Nanobody mutations against Protein regulator of cytokinesis 1

A tryptophan, presenting its broad indole ring from a helix, is the landmark of this site on Protein regulator of cytokinesis 1 from Sciurus carolinensis. The binder is a 121-residue nanobody. Every complex here is modelled, and every binding outcome is a prediction drawn from those models.

Target sequence: MKKVIEAIRVELARYWNQCFYSQEQRQVFAPYYAEDYTENLLQLHDAEIVWLRNYYEVHKELFEGVQKWEESWRLFLEFERKASDPSRFTNQGGNLLKEEKQ

Starting binder: QVQLVETGGGSVQAGDSLTLSCAASERLSDDAYLGWYRQVPGKEREPVAALRAADGRTNYADSVEGRFTISRDNAKNTMYLRMSSLKPEDTAVYYCAALDRTLYRIPLAYWGQGTQVTVSS

Computed backbone of the complex, before any changes:
């Protein structure tokens, strides 16, 4: 019972990430945090993952689009952070003034 | 319950410009994702353009970058897709979409009904 519930919890977390759940939204499914591994707890987890998989599939195109754009924005922000890093200005700083223009 | 309604679709010729509008019935949260998708018959909907409400950052599919511009008017709860230098390959049903991440118990995905854009050569 415990192993199955914990496997569903891993799946729930994966789909929560793919559907862009906030931390507060993840807490709405309170059974996730319960430690009484009963048949009722298993049934609650099974119902939730079945619903969540379907929610993802119905809107898959939207979620995949947002994921692609979030990855692009993450890479862009990392580029900006690296461009602003003082350690980049040591012996190789000749182009840095141009990189700071927005 | 937010509703999205697209307007502005139609038939144009290659090289023309067209602006689509997407009106939301209610204000979305400050961290919503706003976007345009398009669908050619027999294919899945593909992402075209996105705007992140929190910071206004935009992104575009490679096939439309430099030709299409997403924007919004918060006072009107409306987003736009300005399409210029249209090509026959841009012919599709265009859908506006939103992901409202934090106002509700779950992130809510919204789709408009779609508007047809047809570009003749």
């Amino acid at each position: 019972m415990k192993k199955v519930i914990e496997a569903i919890r891993v799946e729930l977390a994966r789909y929560w990430n793919q559907c862009f759940y906030s931390q507060e939204q993840r807490q709405v499914f309170a059974p996730y945090y319960a430690e009484d591994y009963t048949e009722n707890l298993l049934q609650l987890h099974d119902a939730e993952i079945v619903w969540l998989r379907n929610y993802y599939e119905v809107h898959k195109e939207l979620f995949e689009g947002v994921q692609k754009w979030e990855e692009s924005w993450r890479l862009f922000l990392e580029f900006e952070r690296k461009a602003s890093d003082p350690s980049r200005f040591t012996n190789q700083g000749g182009n840095l003034l141009k990189e700071e223009k927005q | 319950q937010v509703q999205l309604v697209e307007t502005g679709g139609g038939s144009v010729q290659a090289g023309d410009s067209l602006t689509l509008s997407c009106a939301a019935s209610e204000r979305l949260s400050d961290d919503a994702y706003l976007g345009w998708y398009r669908q050619v018959p027999g294919k899945e909907r593909e992402p075209v353009a996105a705007l992140r409400a929190a910071d206004g950052r935009t992104n575009y599919a490679d096939s439309v970058e430099g030709r299409f511009t997403i924007s919004r008017d918060n006072a009107k709860n409306t987003m736009y897709l300005r399409m210029s230098s249209l090509k026959p390959e841009d012919t599709a049903v265009y859908y506006c979409a939103a992901l409202d991440r934090t106002l509700y118990r779950i992130p809510l995905a919204y789709w408009g009904q779609g508007t047809q854009v047809t570009v003749s050569s």

Numbering is sequential along each chain, with no antibody scheme. The binder's CDR2 lies by that tryptophan, target Trp69, its framework by target Glu61 and Leu62, and its CDR3 by target Phe20, Gln25 and Tyr55. Each design mutates the incumbent, the best binder so far, and is compared with it.

1. Q: Does Tyr104 to Val, in CDR3, favour binding or disfavour it? A: Neither, the prediction suggests. Both residues hydrogen-bond to target Gln25 through their backbone, which probably makes the ring dispensable. The starting binder remains the incumbent.

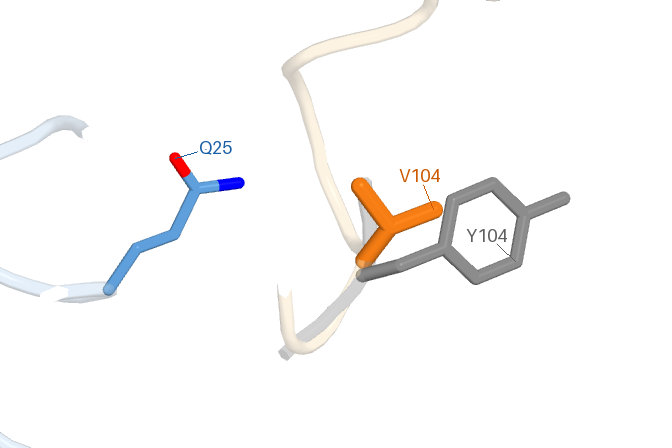
Tyr104 to Val beside target Gln25, with the old side chain grey, the new one orange and target residues blue. Dashes in these pictures mark polar contacts in a single prediction; the discussion ignores those that don't recur across predictions.

2. Q: Choose one label for Leu99 to Pro with Thr102 to Val, both in CDR3: beneficial, detrimental or neutral. A: Strongly detrimental to predicted binding. Leu99 rests against target Phe20, Leu62, Phe63 and Val66, while Thr102 only grazes the target. The mutant finds no reliable placement. Proline may disrupt that hydrophobic fit, though the pair cannot be separated. Neither is kept.

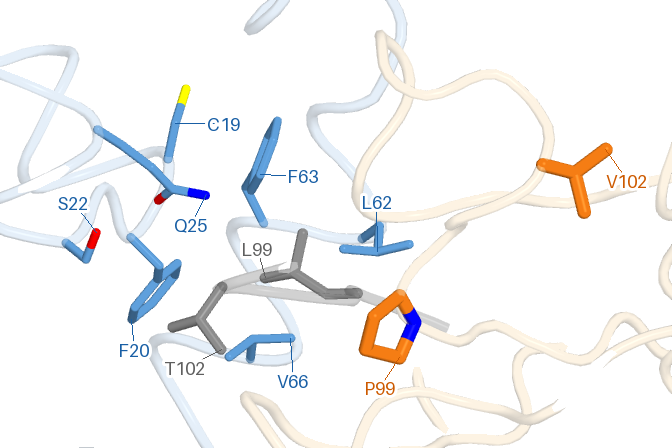
Leu99 to Pro and Thr102 to Val, overlaid on the earlier pose, near target Phe20, Gln25 and Leu62.

3. Q: True or false: Arg52 to His in CDR2, with Ile106 to Gln in CDR3, strengthens binding. A: False; predicted binding gets weaker. His52 loses arginine's salt bridge to target Glu70 and its contact with Trp73. Gln106 still meets target Tyr21, Trp51 and Tyr55. The contacts do not settle which mutation costs more, and both are dropped.

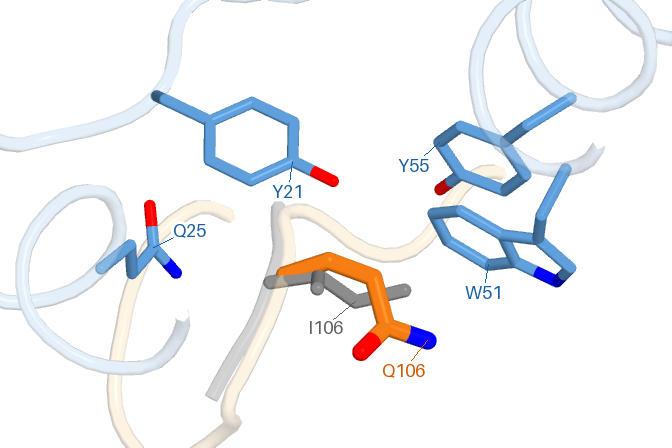
Ile106 to Gln among target Tyr21, Trp51 and Tyr55.

4. Q: With Arg52 to His and Leu99 to Asp, would the complex be more or less stable? A: Far less stable, as modelled, with no dependable pose. Besides changing the salt-bridging arginine, this design brings a carboxylate to the hydrophobic patch around target Phe63, where shedding water is probably costly. The incumbent stands.

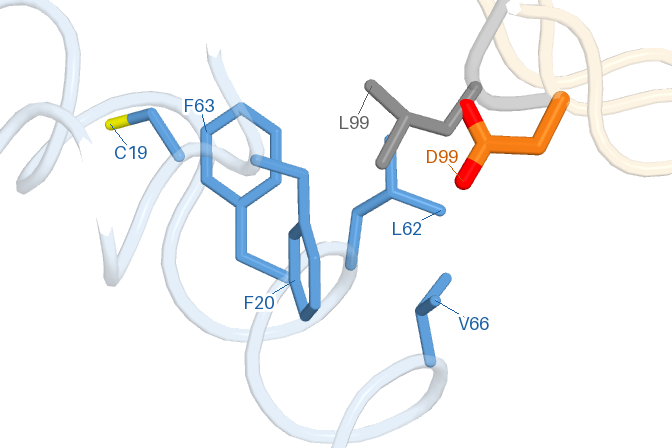
Leu99 to Asp near target Phe20, Leu62, Phe63 and Val66.

5. Q: Would Leu99 to Val with Leu108 to Pro, both in CDR3, hurt how this binder sticks? A: Yes, it is predicted to hurt badly. Val99 keeps leucine's partners, and Pro108 gains packing on target Tyr21, Gln25 and Tyr55. However, framework Glu44 and Arg45 stop packing on target Glu61, and Pro47 leaves target Gly65. A shorter side chain or stiffer loop may shift the binder. Both are discarded.

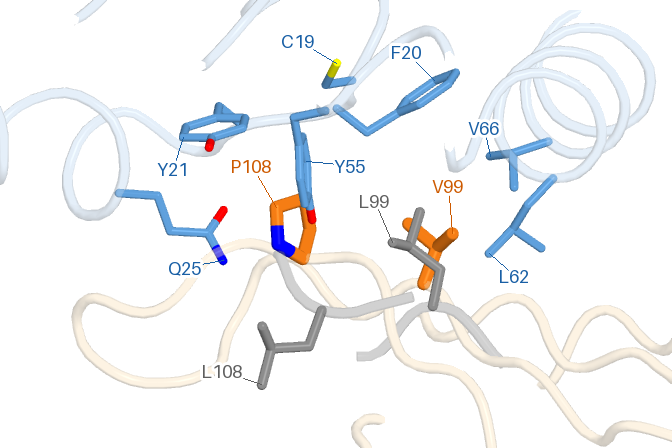
Leu99 to Val and Leu108 to Pro near target Phe20, Tyr21, Tyr55 and Leu62.

6. Q: Does Arg57 to Met in CDR2, with Leu99 to Gly, favour binding or disfavour it? A: It heavily disfavours predicted binding, and the model cannot place the mutant confidently. Arg57 lies against target Trp73 in the incumbent. Glycine leaves nothing to fill Leu99's hydrophobic seat, the likelier cause, although methionine is not tested alone. Neither stays.

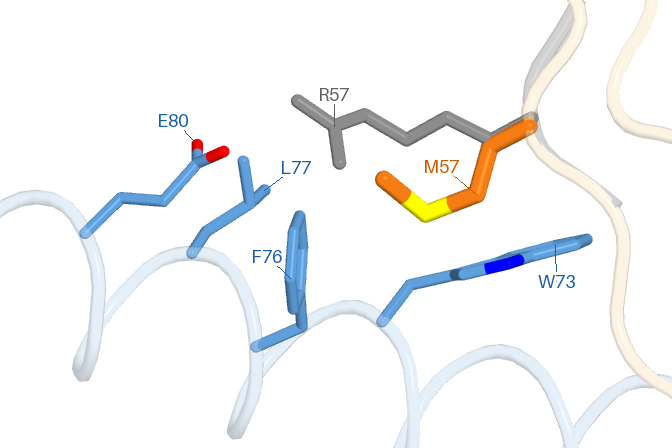
Arg57 to Met, overlaid on the earlier pose, near target Trp73, Phe76 and Leu77.

7. Q: Is Leu99 to Trp with Arg101 to Phe, in CDR3, beneficial, detrimental or neutral? A: Severely detrimental, by prediction. No trustworthy pose remains to show Leu99's packing or Arg101's backbone bond to target Gln25. Tryptophan may be too bulky, which would suggest that position 99 needs shape as well as hydrophobicity. The incumbent holds.

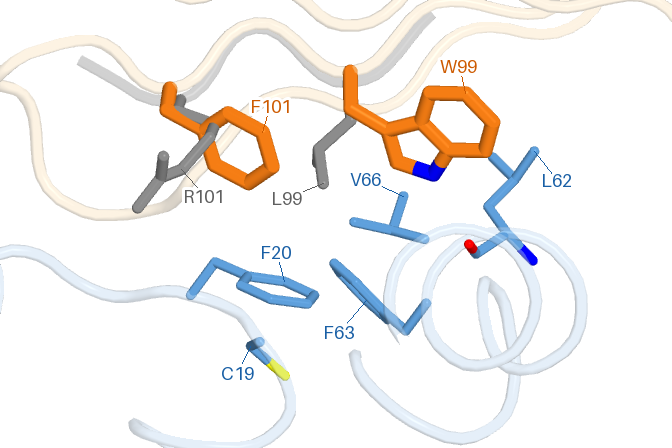
Leu99 to Trp and Arg101 to Phe near target Phe20, Leu62 and Phe63.

8. Q: True or false: Leu103 to Gly, in CDR3, strengthens binding. A: True, predicted binding improves. Neither residue touches the target consistently, so direct contacts do not explain it. Glycine may let the loop settle more comfortably. This design becomes the incumbent.

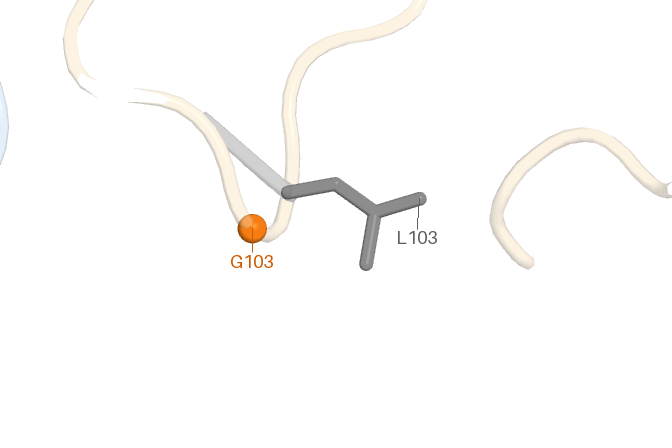
Leu103 to Gly, with no target residue near enough to draw.

9. Q: With Asn59 to Tyr in CDR2 and Ala98 to Val in CDR3, would the complex be more or less stable? A: About equally stable in the model. Tyr59 trades a hydrogen bond to target Ser72 and contact with Trp73 for packing on Lys68 and Ser72, while keeping Trp69. The exchange seems even. Position 98 only brushes target Leu62 either way. Neither is adopted.

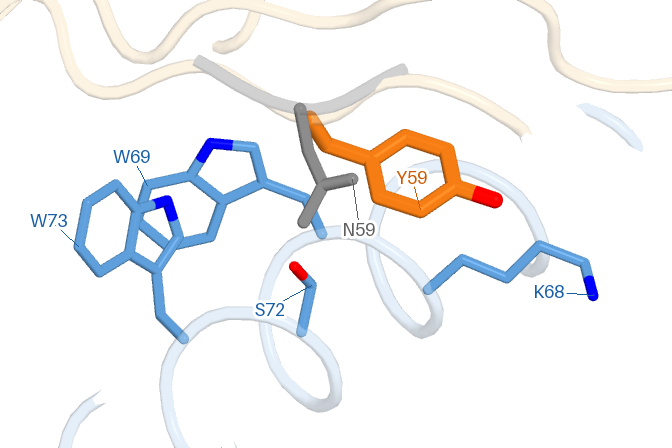
Asn59 to Tyr beside target Lys68, Trp69, Ser72 and Trp73.

10. Q: Would Arg101 to Gln with Pro107 to Val, in CDR3, hurt binding? A: Yes, it is expected to hurt. Gln101 preserves the hydrogen bonds to target Phe20 and Gln25, though it no longer packs on Phe20. Val107 loses proline's fit against target Tyr21 and Gln25 and its backbone bond to Tyr55, plausibly the greater loss. Both are dropped.

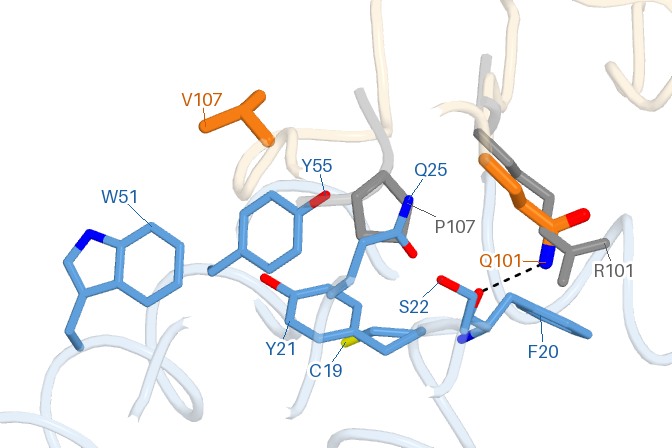
Arg101 to Gln and Pro107 to Val near target Phe20, Tyr21, Gln25 and Tyr55.

11. Q: Does Tyr33 to Leu in CDR1, with Arg105 to Gly in CDR3, favour binding or disfavour it? A: Disfavours it, as computed. Tyr33 touches target Val66, Glu70 and Trp73 and hydrogen-bonds to Glu70; leucine, lacking the ring and hydroxyl, keeps only Val66. Gly105 gives up arginine's packing on target Val28. Either loss could matter, and the incumbent stays.

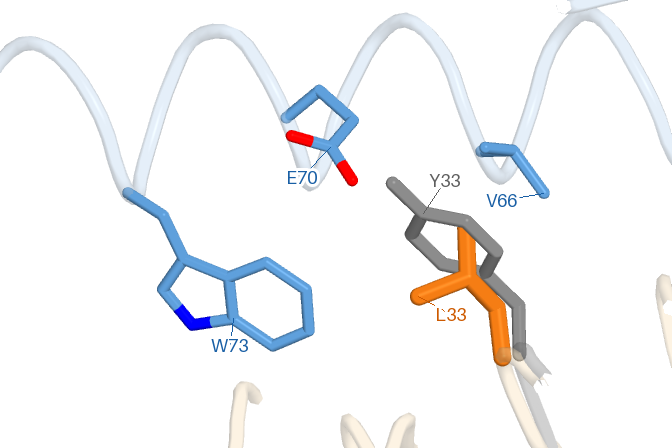
Tyr33 to Leu beside target Val66, Glu70 and Trp73.

12. Q: Choose one label for Arg52 to Ser with Ile106 to Leu: beneficial, detrimental or neutral. A: Neutral, in prediction. Leu106 meets the same target aromatics as isoleucine. Ser52 forfeits the salt bridge to target Glu70, so that bridge appears expendable and is unlikely by itself to explain design 3. Neither mutation is kept.

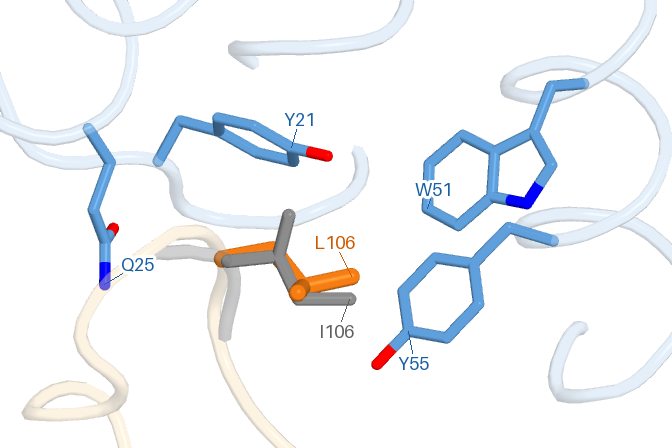
Ile106 to Leu among target Tyr21, Trp51 and Tyr55.

13. Q: True or false: Arg105 to Pro with Pro107 to Tyr, in CDR3, strengthens binding. A: False; predicted binding gets much weaker, and no convincing pose emerges. The original residues lie against target Val28, Tyr21 and Gln25. Moving proline's backbone constraint and adding a large ring may deform this stretch. The incumbent is unchanged.

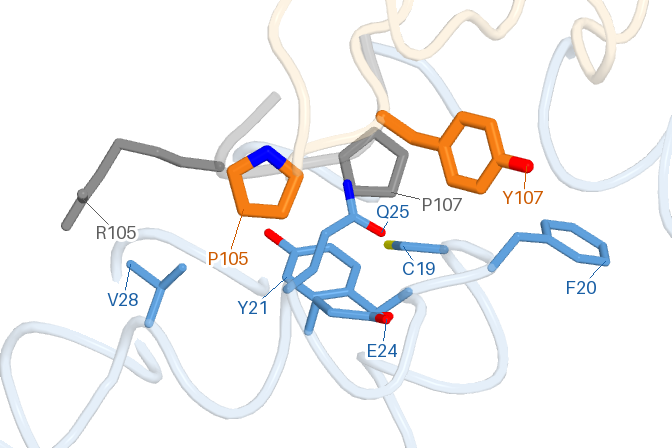
Arg105 to Pro and Pro107 to Tyr near target Tyr21, Gln25 and Val28.

14. Q: With Ala50 to Ile in CDR2, would the complex be more or less stable? A: Its computed stability is about the same. The larger side chain keeps target Trp69 and reaches Gly65 in place of Trp73. Binder Tyr33, Arg52 and Arg57 gain contact with target Trp69, while Pro47 loses it and other contacts to target Trp73 lapse. Gains and losses seem to cancel, and the incumbent remains.

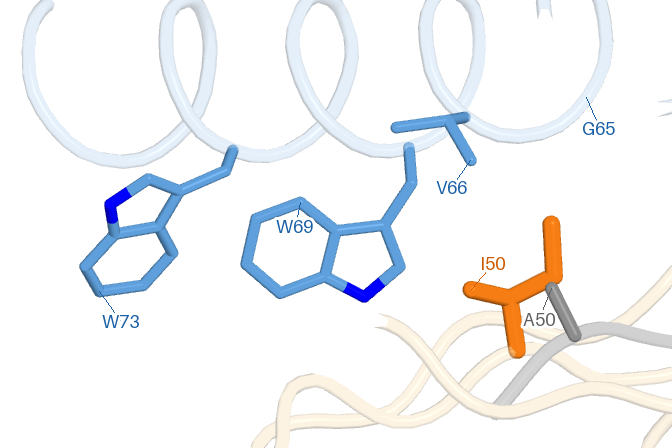
Ala50 to Ile near target Gly65, Trp69 and Trp73.

15. Q: Would Arg105 to Lys with Tyr110 to His, in CDR3, hurt binding? A: No, the model expects no real effect. Lysine retains the charge but only skims target Val28, suggesting that arginine's packing there is minor. Position 110 scarcely meets target Leu62 with either ring. Neither is carried forward.

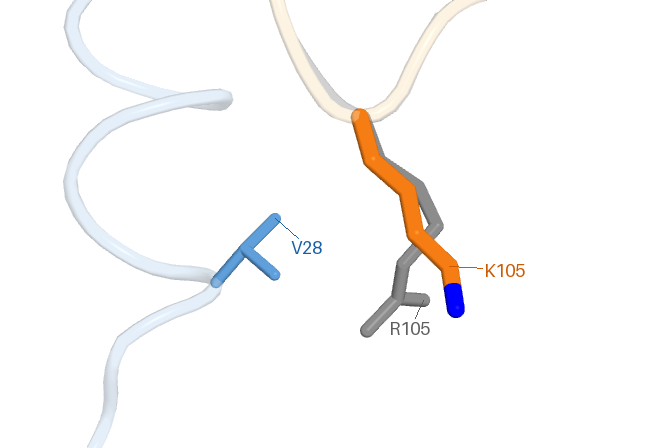
Arg105 to Lys beside target Val28.

16. Q: Does Arg101 to Gln with Tyr104 to Asp favour binding or disfavour it? A: Neither, judging by the prediction. Gln101 again keeps its hydrogen bonds. Asp104 loses the backbone bond to target Gln25, but binder Gly103 makes one instead. Tolerance of Gln101 here points to Val107 as the likelier liability in design 10. The incumbent stands.

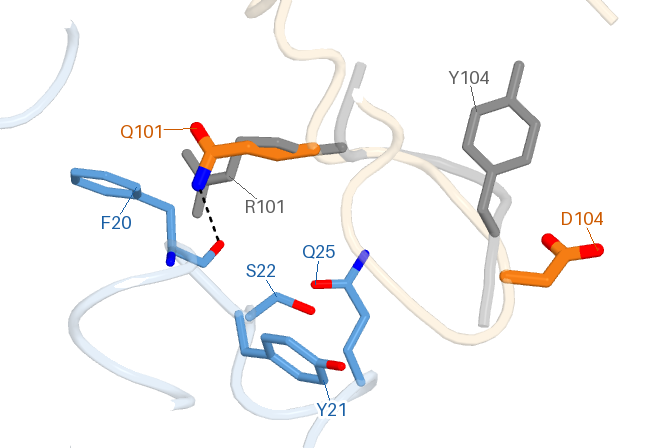
Arg101 to Gln and Tyr104 to Asp near target Phe20, Ser22 and Gln25.

17. Q: Is Ile106 to Arg beneficial, detrimental or neutral? A: Neutral for predicted binding. Arginine still lies against target Tyr21, Trp51 and Tyr55, perhaps because its long stem and flat cationic tip both suit aromatic rings. Isoleucine stays.

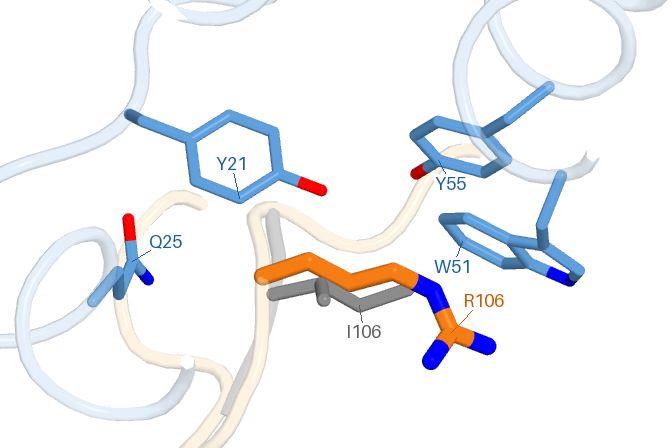
Ile106 to Arg among target Tyr21, Trp51 and Tyr55.

18. Q: True or false: Ala50 to Ile with Arg101 to Leu strengthens binding. A: True, modelled binding improves. Ile50 again meets target Gly65 and Trp69, and binder Arg52 loses its salt bridge. Leu101 gives up arginine's contacts with target Phe20 but retains the backbone bond to Gln25. Since Ile50 alone is neutral, the gain seems to need Leu101, alone or in combination, though the contacts do not show why. Both enter the incumbent.

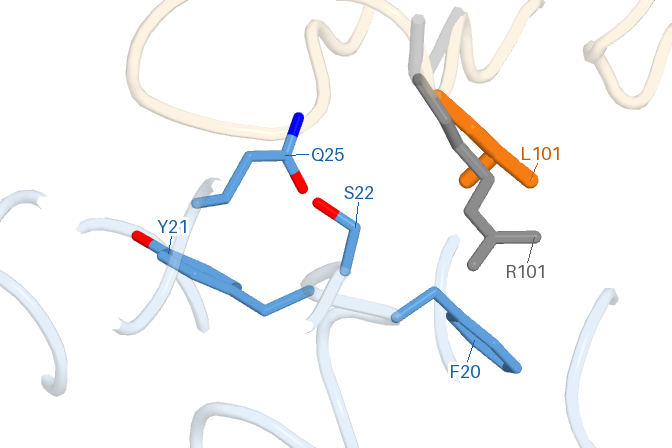
Arg101 to Leu near target Phe20, Tyr21, Ser22 and Gln25.

19. Q: With Arg57 to Val and Thr58 to Val, in CDR2, would the complex be more or less stable? A: More stable, the model predicts. Val57 keeps the packing on target Trp69 and Trp73 and adds a backbone hydrogen bond to Trp69, which position 58 only grazes before and after. Compact, branched side chains may seat this segment better, but neither earns the credit alone. Both are kept.

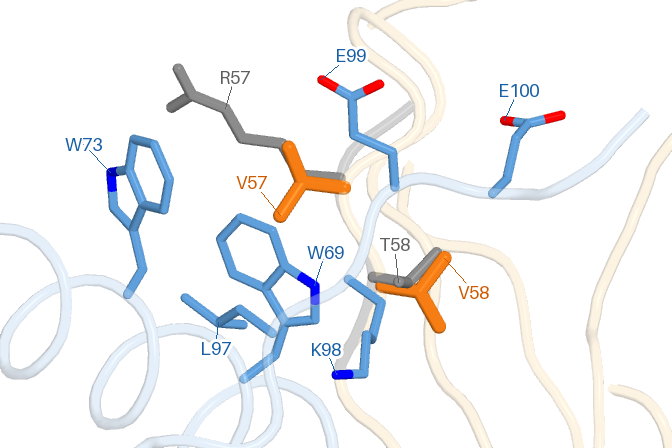
Arg57 to Val and Thr58 to Val near target Trp69 and Trp73.

This last design is the best overall, with a confidently modelled interface and far better predicted binding than the start. It carries Ala50 to Ile, Arg57 to Val, Thr58 to Val, Arg101 to Leu and Leu103 to Gly.

Final binder: QVQLVETGGGSVQAGDSLTLSCAASERLSDDAYLGWYRQVPGKEREPVAILRAADGVVNYADSVEGRFTISRDNAKNTMYLRMSSLKPEDTAVYYCAALDLTGYRIPLAYWGQGTQVTVSS

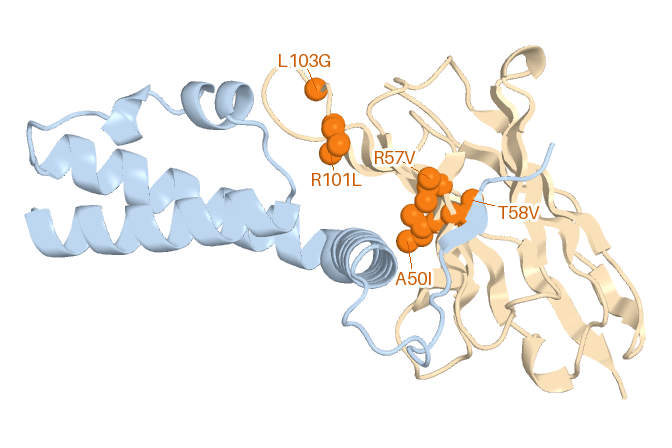
The final complex, with the target pale blue, the binder pale orange and side chains that differ from the start as orange spheres.

The predictions favour leucine at binder position 99, against target Phe20, Phe63 and Val66. Every replacement fares far worse, though each comes with a second mutation. They also favour keeping Pro107 against target Tyr21 and Gln25 and, more tentatively, Tyr33 with its hydrogen bond to target Glu70. Framework Tyr37, Arg45 and Trp111, never mutated, hold the target's stretch from His59 to Leu62.

Around target Trp69, the favoured CDR2 has aliphatic residues at 50, 57 and 58, and appears not to need a salt bridge from 52. Near target Gln25, the favoured CDR3 has Leu101 and Gly103, both bonding through their backbone. Position 104 is permissive, and 106 accepts isoleucine, leucine or arginine against the target's aromatics. The models argue against shrinking, enlarging or charging position 99, and against designs that add or remove prolines in CDR3.